# Editing a minibinder against tail tubular protein A

The target is tail tubular protein A from Phyllobacteriaceae: MTDQLSLYNGALIKLGQPRLGALTDEGKARRALDAEYAKTVKGCLEAAFWNFAMRFVQLEATPSVGSNFGYQYVFDKPDDWLRTAGVTSDDFGRVPLLDYDDRTSRILANISIIYLRYVSNDEDYGLDLGLWPQSFVDYVETCLASATCEEVTGSSDRKDKLEKARDKAKYKASNTDAMNEAVTRYPPPGRLVQSRGSSSRGRPFGLR

The starting binder has 68 residues in three helices: HDYLERRMRILDRLIDAADASGDPGSMSERDLQLMRSVIYQMLYLGYDGHPRYDYYRRRFEEFLAARQ

Co-folded model of the target and the binder:
């Protein structure tokens, strides 16, 4: 079971440090991990398009007044948004919308309903530690170890090795659970018409 | 993908709660978007052949329509 204490102890193993019995234990290592924990987790979640943290939602345009930088509609990003993975015009992620503008708190587009695929920090998604694939757990632990290494051990050499291990862990985790985002591609519709009765691709166009 | 199966069990609980309430329009917007996300993720990861995929799709459309 992955939790904050187990993440700390995974990082401490990589630092050659004693384990913690509780998150309230006194010590320099525990305080260093406390200082780095939240921003490290956020940074790891932002680092790739993790399938375990991916949400897909419908957004409807809000009325807009003033400048929209040449776009007709404005959309508020969800409160749990960390990073946009893609935008589609249909409710099943089939038709990529390529012309949109992704701003700090808003999305600008020329259609009034969009479907947003995004990395989420929701407690049921990115911040549900129990759902983290093990490869992502290792990535987070290595990030925590790297971020705290100089304060805890005083060693620049150990930090350099941990940064290399971090990059390897990110690569492994991405290959295991992250989507490729160069161009949003919808998985193809089902096979030939004769296979439509299997339950896998039985939805005709226009089904809402 | 252990997280997808966990999320499907969450959908089962949401559907059962809505059925127990007797009011399909009672499902919150947050819960409807959770259903959308899980169904989309099933489709994206190739789980649209799973025995419960068509069931979740049908129930989602019913709850969406009822929430007017």
């Amino acid at each position: 079971m992955t939790d904050q204490l187990s993440l700390y102890n995974g990082a401490l193993i990589k630092l050659g440090q004693p384990r913690l019995g509780a998150l309230t234990d006194e010590g320099k290592a525990r305080r260093a991990l406390d200082a780095e924990y939240a921003k490290t987790v956020k940074g790891c979640l932002e680092a790739a398009f993790w399938n375990f943290a991916m949400r897909f939602v419908q957004l409807e345009a809000t009325p807009s007044v003033g400048s929209n930088f040449g776009y007709q509609y404005v959309f508020d990003k969800p409160d749990d948004w960390l990073r946009t993975a893609g935008v589609t015009s249909d409710d099943f992620g089939r038709v990529p919308l390529l012309d949109y503008d992704d701003r700090t708190s808003r999305i600008l587009a020329n259609i009034s309903i969009i479907y947003l695929r995004y990395v989420s920090n929701d407690e049921d998604y990115g911040l549900d530690l129990g759902l983290w694939p093990q490869s992502f757990v290792d990535y987070v632990e290595t990030c925590l170890a790297s971020a705290t290494c100089e304060e805890v051990t005083g060693s620049s050499d150990r930090k350099d090795k941990l940064e290399k291990a971090r990059d390897k862990a990110k690569y492994k985790a991405s290959n295991t659970d992250a989507m490729n985002e160069a161009v949003t591609r919808y998985p193809p519709p089902g096979r030939l018409v004769q296979s439509r009765g299997s339950s896998s691709r039985g939805r005709p166009f226009g089904l809402r | 993908h252990d997280y997808l199966e966990r999320r499907m069990r969450i959908l089962d609980r949401l559907i059962d709660a809505a059925d127990a309430s007797g009011d399909p329009g009672s499902m919150s917007e947050r819960d409807l978007q959770l259903m959308r996300s899980v169904i989309y993720q099933m489709l994206y990861l190739g789980y649209d052949g799973h025995p419960r995929y068509d069931y979740y799709r049908r129930r989602f459309e019913e709850f969406l329509a009822a929430r007017q």

The binder's first helix rests against target Asn51, Phe52 and Leu131. Its second lies along the target strand that carries Phe56, Val57 and Gln58, also reaching target Arg117 and Tyr125. Its third meets a target loop containing Asp91 and Phe92.

Nothing here was measured: all structures and outcomes are computed predictions. Edits are always to the binder, and each design builds on the running best.

## 1. What do Tyr3Ile and Tyr44Leu do?

Binder Tyr3 sits against target Asn51, Phe52 and Leu131, while Tyr44 only grazes target Asn51. The edited design ranks worse than the start.

Ile3 loses target Asn51. Leu44 touches target Thr184 and forms a backbone hydrogen bond with it, but binder Tyr40 loses its hydrogen bond to target Arg117. The smaller side chains may fill the interface less well than rings.

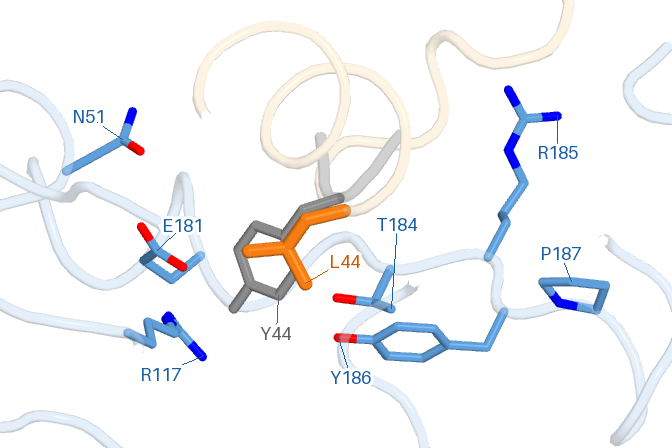
Tyr44Leu near target Asn51, Arg117 and Thr184, with the old side chain gray, the new one orange and target residues blue. These views use one predicted model apiece and draw its polar contacts as dashes; only those that persist from model to model count as bonds in the text.

## 2. How do Tyr3Ala, Arg7Leu and Leu43Val fare?

Beside Tyr3, binder Arg7 hydrogen-bonds to the backbone of target Phe52 and leans on target Tyr125. Binder Leu43 brushes target Phe92. Predicted affinity falls sharply.

No reliable bound arrangement emerges. Stripping both a ring and a hydrogen-bond donor from the first helix plausibly loosens it.

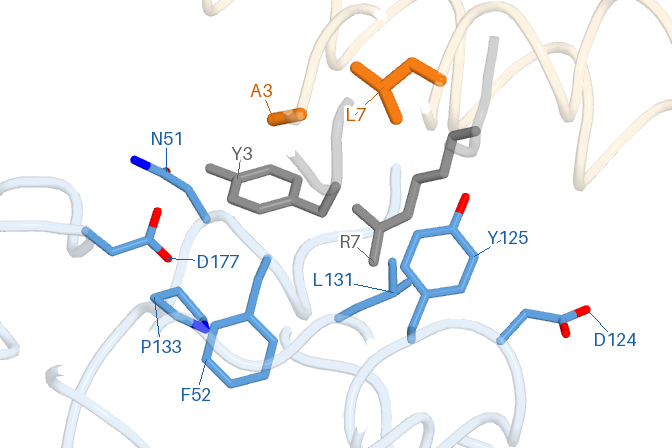
Tyr3Ala and Arg7Leu overlaid on the starting pose, near target Phe52, Tyr125 and Leu131.

## 3. What follows from Arg6Phe, Arg36Glu and Asp48Glu?

Binder Arg6 forms a salt bridge with target Asp128 and touches target Leu131. Arg36 lies across target Phe56, Val57 and Gln58, and binder Asp48 has no lasting partner. The result is a large predicted loss.

The binder cannot be placed with confidence. One suspect is the charge reversal at position 36, which could repel target Asp91.

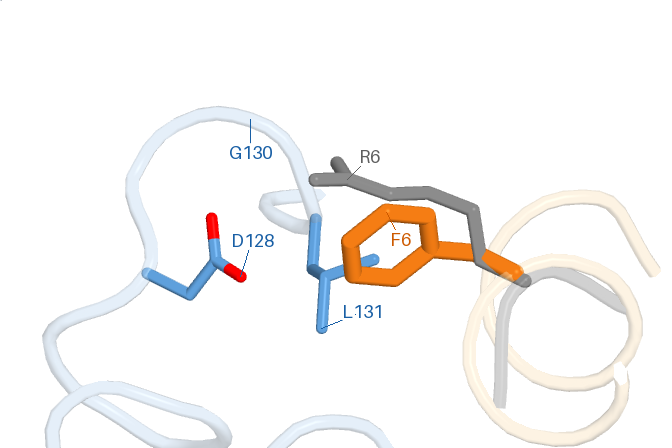
Arg6Phe overlaid on the starting pose, beside target Asp128, Gly130 and Leu131.

## 4. What happens with Tyr3Phe and Arg6His?

Both old residues touch target Leu131, and Arg6 supplies the salt bridge to target Asp128. This design is predicted to bind better and becomes the running best, so both edits carry forward.

Phe3 keeps the tyrosine's packing partners, suggesting that the hydroxyl is dispensable. His6 stays on target Leu131 without the salt bridge, and binder Phe60 gains contact with target Phe92. A less polar ring may suit the greasy patch at position 3, though neither edit is tested alone.

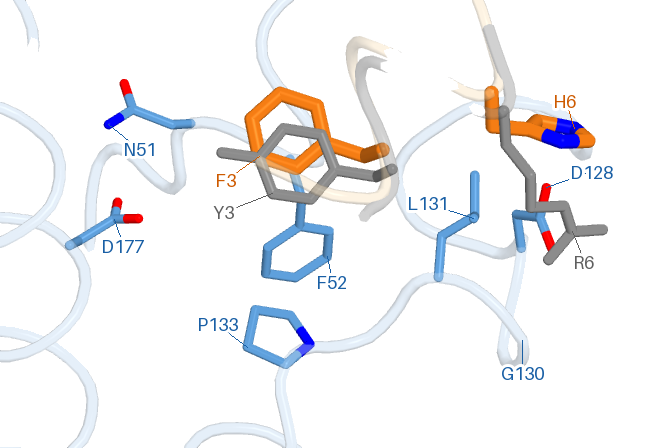
Tyr3Phe and Arg6His with target Asn51, Phe52, Asp128 and Leu131.

## 5. Where do Leu45Asn and Glu61Arg lead?

Binder Leu45 skims target Asn51, Asn180, Val183 and Thr184, while binder Glu61 makes no consistent contact. The pair ranks far worse than the running best.

No dependable pose results, and such light contacts do not explain why.

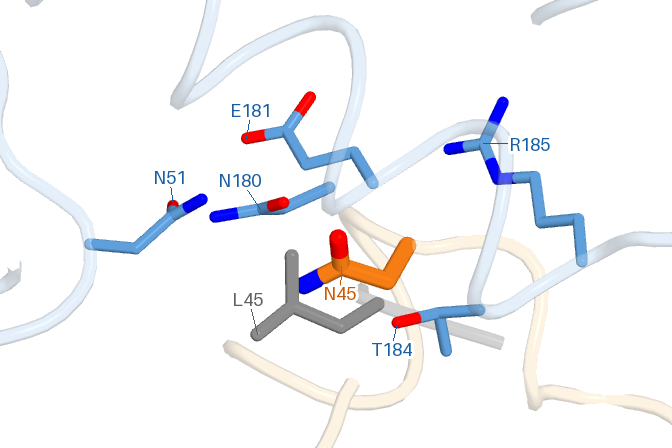
Leu45Asn near target Asn51, Asn180 and Thr184.

## 6. What about Tyr40His, Tyr44Phe and Leu45Asn?

Both binder tyrosines hydrogen-bond to target Arg117, and Tyr40 also covers target Phe56, Phe92 and Gly93. Leu45 makes only glancing contact. This is a much poorer predicted binder.

Its placement is uncertain, so the cause is unclear, although it shares Leu45Asn with design 5.

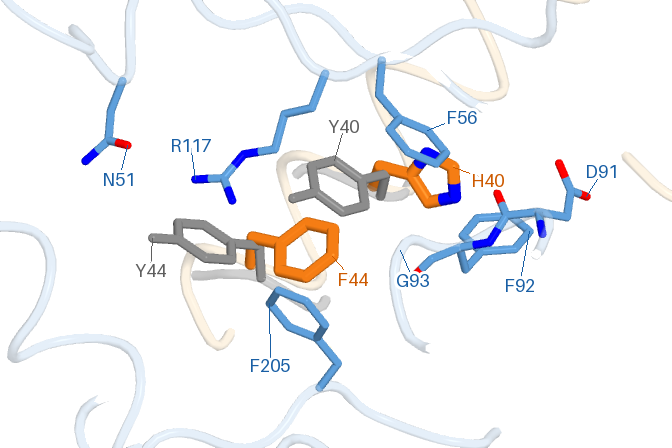
Tyr40His and Tyr44Phe superimposed on the earlier pose, near target Phe56, Phe92 and Arg117.

## 7. What comes of His1Ala, Phe3Tyr and Ser37Pro?

Binder His1 touches target Asn180, and Phe3 occupies the patch around target Phe52. Binder Ser37 hydrogen-bonds to the target's Phe56 backbone and Tyr125. Predicted affinity drops steeply.

The complex has no trustworthy pose. Proline is the likeliest cause, since it removes serine's hydroxyl and tends to disrupt helices, whereas the starting design accommodates Tyr3.

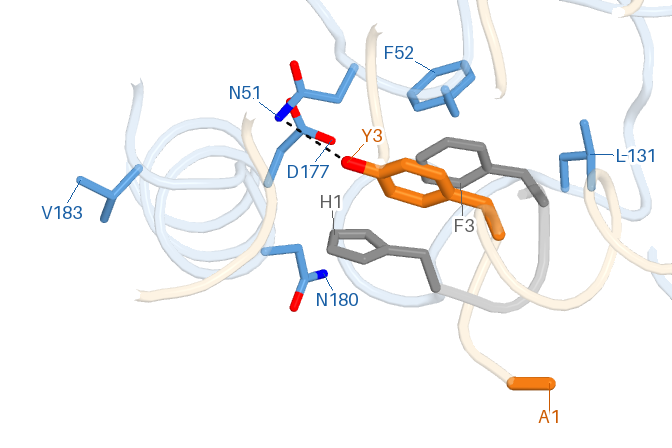
Phe3Tyr and His1Ala beside target Phe52, Leu131 and Asn180.

## 8. How do Phe3Tyr, Arg36Phe and Tyr44Arg compare?

Phe3 again starts against target Phe52. In the running best, Arg36 adds a salt bridge to target Asp91 and contact with target Tyr115 to its strand packing. Tyr44 bonds to target Arg117. The design is predicted to bind far worse.

Its position is unresolved. Phe36 cannot form a salt bridge, and Arg44 might repel target Arg117.

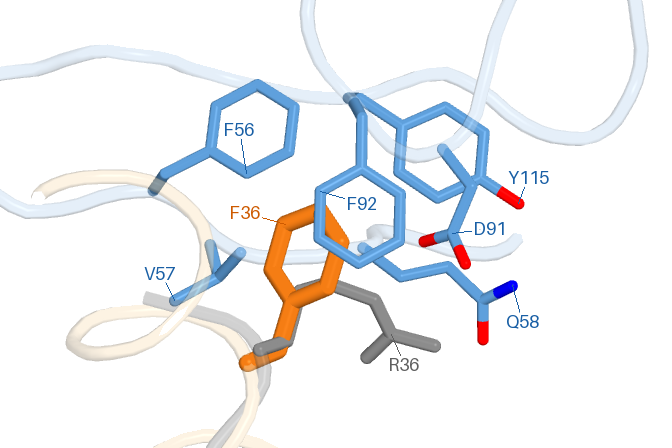
Arg36Phe laid onto the earlier pose, with target Phe56, Gln58, Asp91 and Tyr115.

## 9. What do His1Phe, Arg7Tyr and Leu45Tyr change?

His1 contacts target Asn180, and Leu45 lightly meets target Asn51. Binder Arg7 hydrogen-bonds to the backbones of target Phe52 and Asp124. Together the edits bring a heavy predicted loss.

No convincing pose appears. Tyrosine probably cannot reproduce arginine's reach to both backbone sites, and the added rings may crowd the interface.

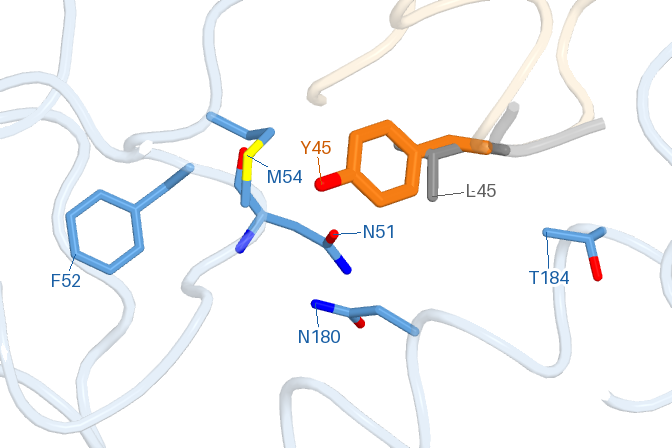
Leu45Tyr overlaid on the earlier pose, near target Asn51, Phe52 and Met54.

## 10. What is the effect of Phe3Trp, Asp48Gly and Phe60Tyr?

Binder Phe3 and Phe60 rest on target Phe52 and Phe92, respectively. Asp48 grazes target Pro187, Pro189 and Arg208. The design ranks much worse.

Without a reliable pose, the reason is tentative: tryptophan may be too bulky at position 3, or glycine may loosen the binder's loop.

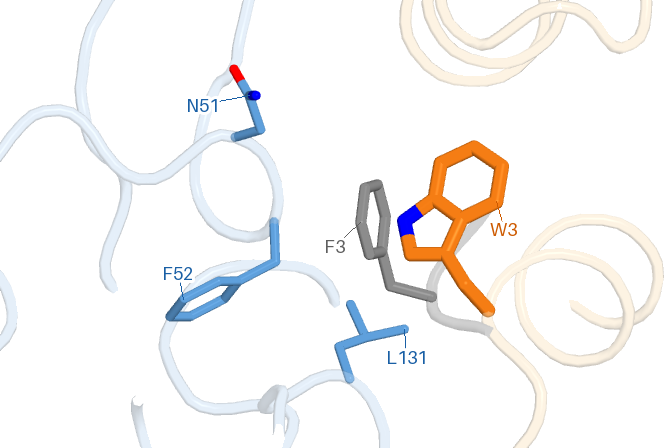
Phe3Trp with target Asn51, Phe52 and Leu131.

## 11. How do the loop edits Gly46Trp and Asp48Glu play out?

Binder Gly46 is just within reach of target Thr184 and Tyr186, as Asp48 is of target Pro187, Pro189 and Arg208. Predicted affinity falls a long way.

The binder finds no well-defined position. Glycine allows backbone angles that tryptophan resists, so the loop's shape may be at stake.

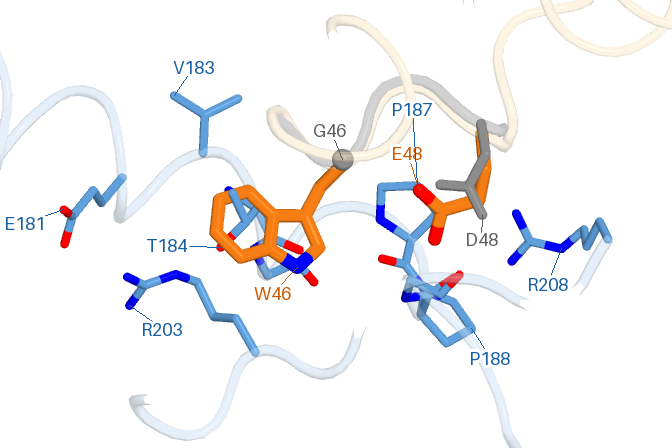
Asp48Glu and Gly46Trp superimposed on the earlier pose, near target Thr184, Pro187 and Arg208.

## 12. What do Tyr40His, Gln41Asn and Tyr44Phe do together?

The binder's Tyr40 and Tyr44 both pack against and hydrogen-bond to target Arg117, while Gln41 bonds to the backbone of target Asn51. The result is a large predicted gain, and all three edits join the running best.

The binder shifts. His40 retains target Phe56 and the bond to Arg117, and Phe44 still rests on that arginine. Asn41 now hydrogen-bonds to the target's Met54 backbone and Tyr125. Binder Leu43 settles on target Phe92 as binder residues 39, 40 and 60 leave it, and Leu45 packs against target Asn51.

Design 6 makes the same ring edits with Leu45Asn instead of Gln41Asn. The contrast suggests that they depend on the shorter amide at 41, the leucine at 45, or both.

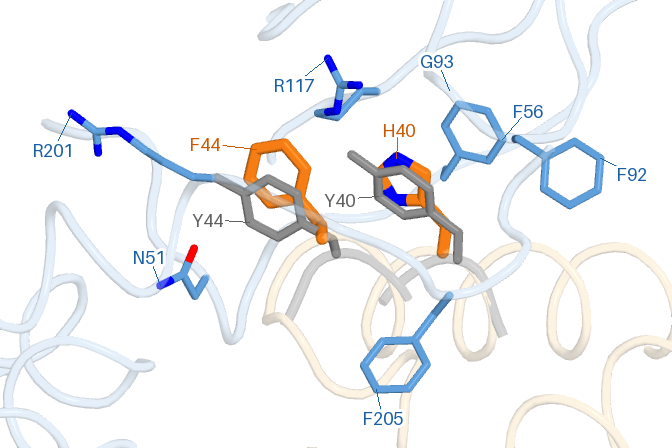
Tyr40His and Tyr44Phe among target Phe56, Phe92 and Arg117.

## 13. Where do Ser37Leu and Leu43Arg take the design?

Ser37 still bonds to the target's Phe56 backbone and Tyr125, and binder Leu43 now lies on target Phe92. The edits make a far poorer predicted binder.

No pose is convincing. Leucine cannot make serine's side-chain hydrogen bonds and may not fit so close to the strand, while arginine puts a charge at a hydrophobic contact.

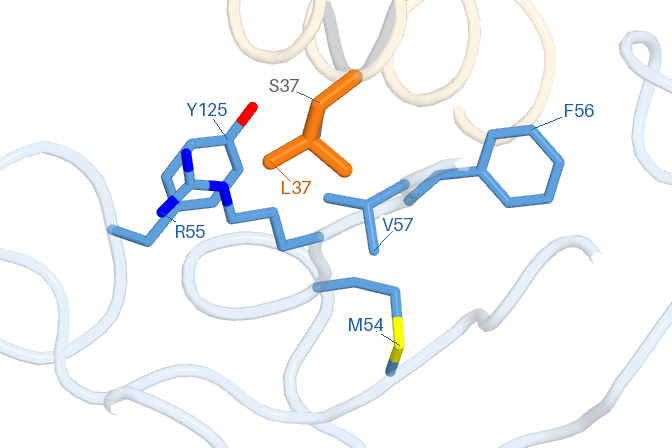
Ser37Leu laid onto the earlier pose, beside target Met54, Phe56 and Tyr125.

## 14. What happens with Ile10Arg and Leu45Asn?

Binder Ile10 has no regular target partner, and Leu45 rests against target Asn51. Predicted affinity is essentially unchanged, so the running best stays.

Arg10 forms a salt bridge with target Asp124 and Asn45 hydrogen-bonds to target Asn51, but binder Leu43 leaves target Phe92. The polar gains may simply offset lost packing. In this setting, at least, asparagine at 45 is tolerated.

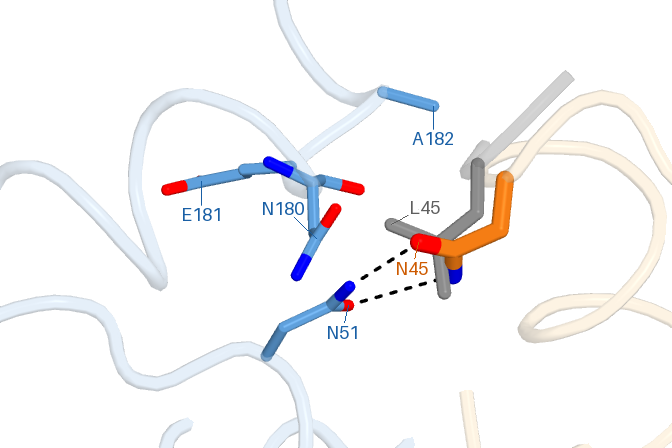
Leu45Asn with target Asn51, Asn180 and Glu181.

## 15. How do Leu45Asn, Glu61Arg and Leu64Tyr fare?

Leu45 sits on target Asn51, while binder Glu61 and Leu64 brush target Phe92 and Asp91, respectively. This combination ranks far worse.

The pose moves, and none of the new residues holds a steady contact. Binder Arg7 loses its bond to the target's Phe52 backbone, and Arg36 its salt bridge to target Asp91. The cost probably arises at these unedited anchors.

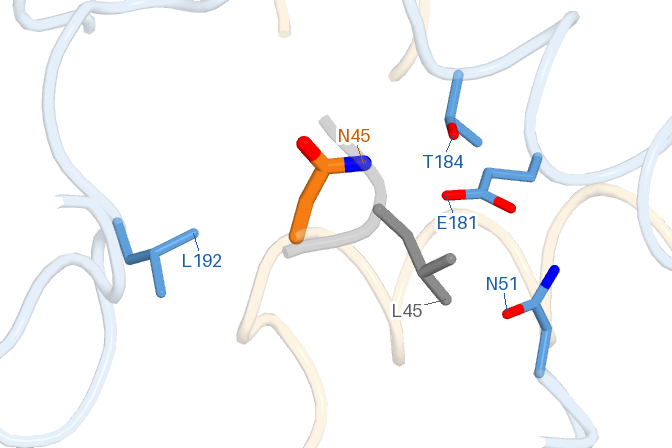
Leu45Asn near target Asn51, Glu181 and Thr184.

## 16. What follows from Asp2Asn, Leu45Ile and Gly49Leu?

Binder Asp2 grazes target Leu131, Leu45 contacts target Asn51, and binder Gly49 has no stable partner. The design is predicted to bind worse.

The binder shifts, yet Ile45 keeps target Asn51, Asn2 only skims target Gly130 and Leu131, and Leu49 stays unengaged. These contacts offer no clear explanation.

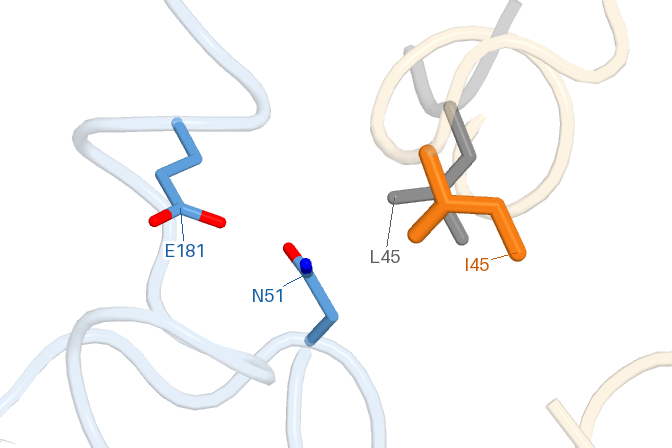
Leu45Ile beside target Asn51 and Glu181.

## 17. What about His40Leu and Leu43Arg?

His40 lies against target Phe56 and hydrogen-bonds to target Arg117, while Leu43 covers target Phe92. The predicted loss is large.

In a shifted pose, Leu40 touches target Phe56 and Phe92 but no longer Arg117. Arg43 bonds to the backbones of target Phe92 and Gly93, and binder Phe44 reaches target Phe56. These additions apparently cannot repay the lost histidine bond and binder Arg36's lost packing against target Gln58 and Asp91.

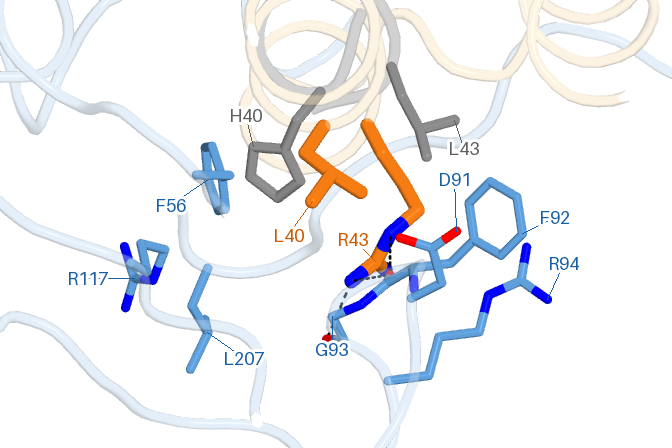
Leu43Arg and His40Leu with target Phe56, Phe92, Gly93 and Arg117.

## 18. What comes of Met35Ala, Leu45Asn and Glu61Arg?

Binder Met35 makes no lasting target contact, Leu45 meets target Asn51, and Glu61 skims target Phe92. Predicted affinity falls.

Asn45 hydrogen-bonds to target Asn51, and Arg61 forms a salt bridge with target Asp91. Binder Arg61, Ile39 and Phe60 meet target Phe92 as Leu43 leaves it, and binder Phe44 reaches target Tyr186. The new contacts do not explain the decline; losing Leu43's packing, or Met35's support within the binder, might.

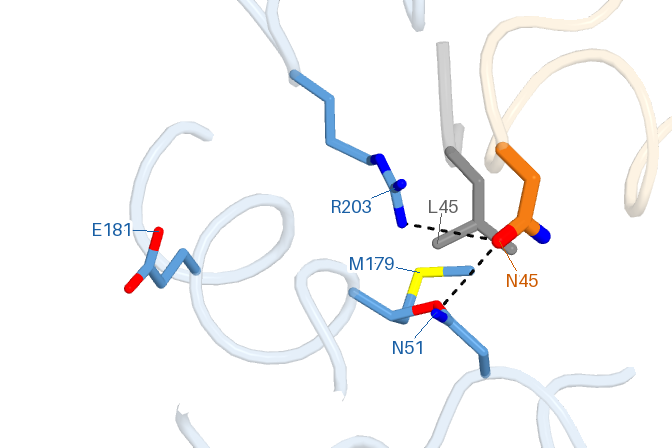
Leu45Asn near target Asn51, Met179 and Glu181.

## What does this target want from a binder?

Design 12 is the overall best, carrying Tyr3Phe, Arg6His, Tyr40His, Gln41Asn and Tyr44Phe. It is predicted to bind far better than the start, with a confidently modelled interface.

Its sequence is: HDFLEHRMRILDRLIDAADASGDPGSMSERDLQLMRSVIHNMLFLGYDGHPRYDYYRRRFEEFLAARQ

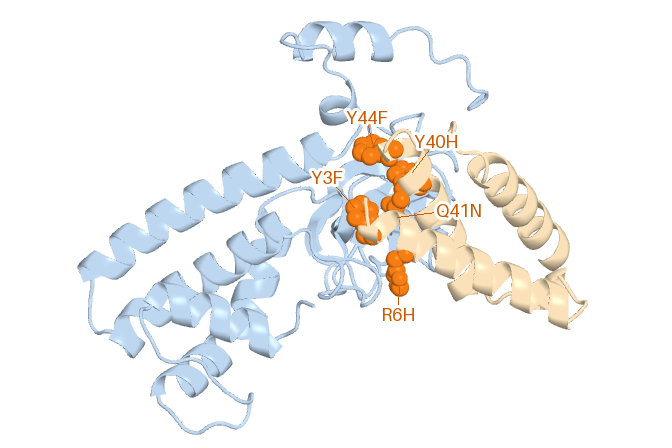
The whole final complex, with the target pale blue, the binder pale orange and side chains that differ from the start as orange spheres.

Because the edits come in groups, preferences at single positions are inferences. On the binder's first helix, the predictions favor phenylalanine at 3 against target Asn51, Phe52 and Leu131, and arginine at 7 to bond with the target backbone. Histidine serves at 6 without a salt bridge.

The second helix carries most of the interface. Here the predictions favor arginine at 36, spanning the target strand and pairing with target Asp91, and short polar side chains at 37 and 41, bonding to the strand's backbone and target Tyr125. Histidine at 40 and phenylalanine at 44 suit target Arg117, while leucines at 43 and 45 cover target Phe92 and Asn51.

The predictions disfavor designs that replace binder Arg7, Arg36 or Ser37, remove the ring at 3 or swap it for tryptophan, put tryptophan at 46, or introduce arginine at 43, 44 or 61. They favor preserving the central hydrogen bonds and packing over adding salt bridges around the edge.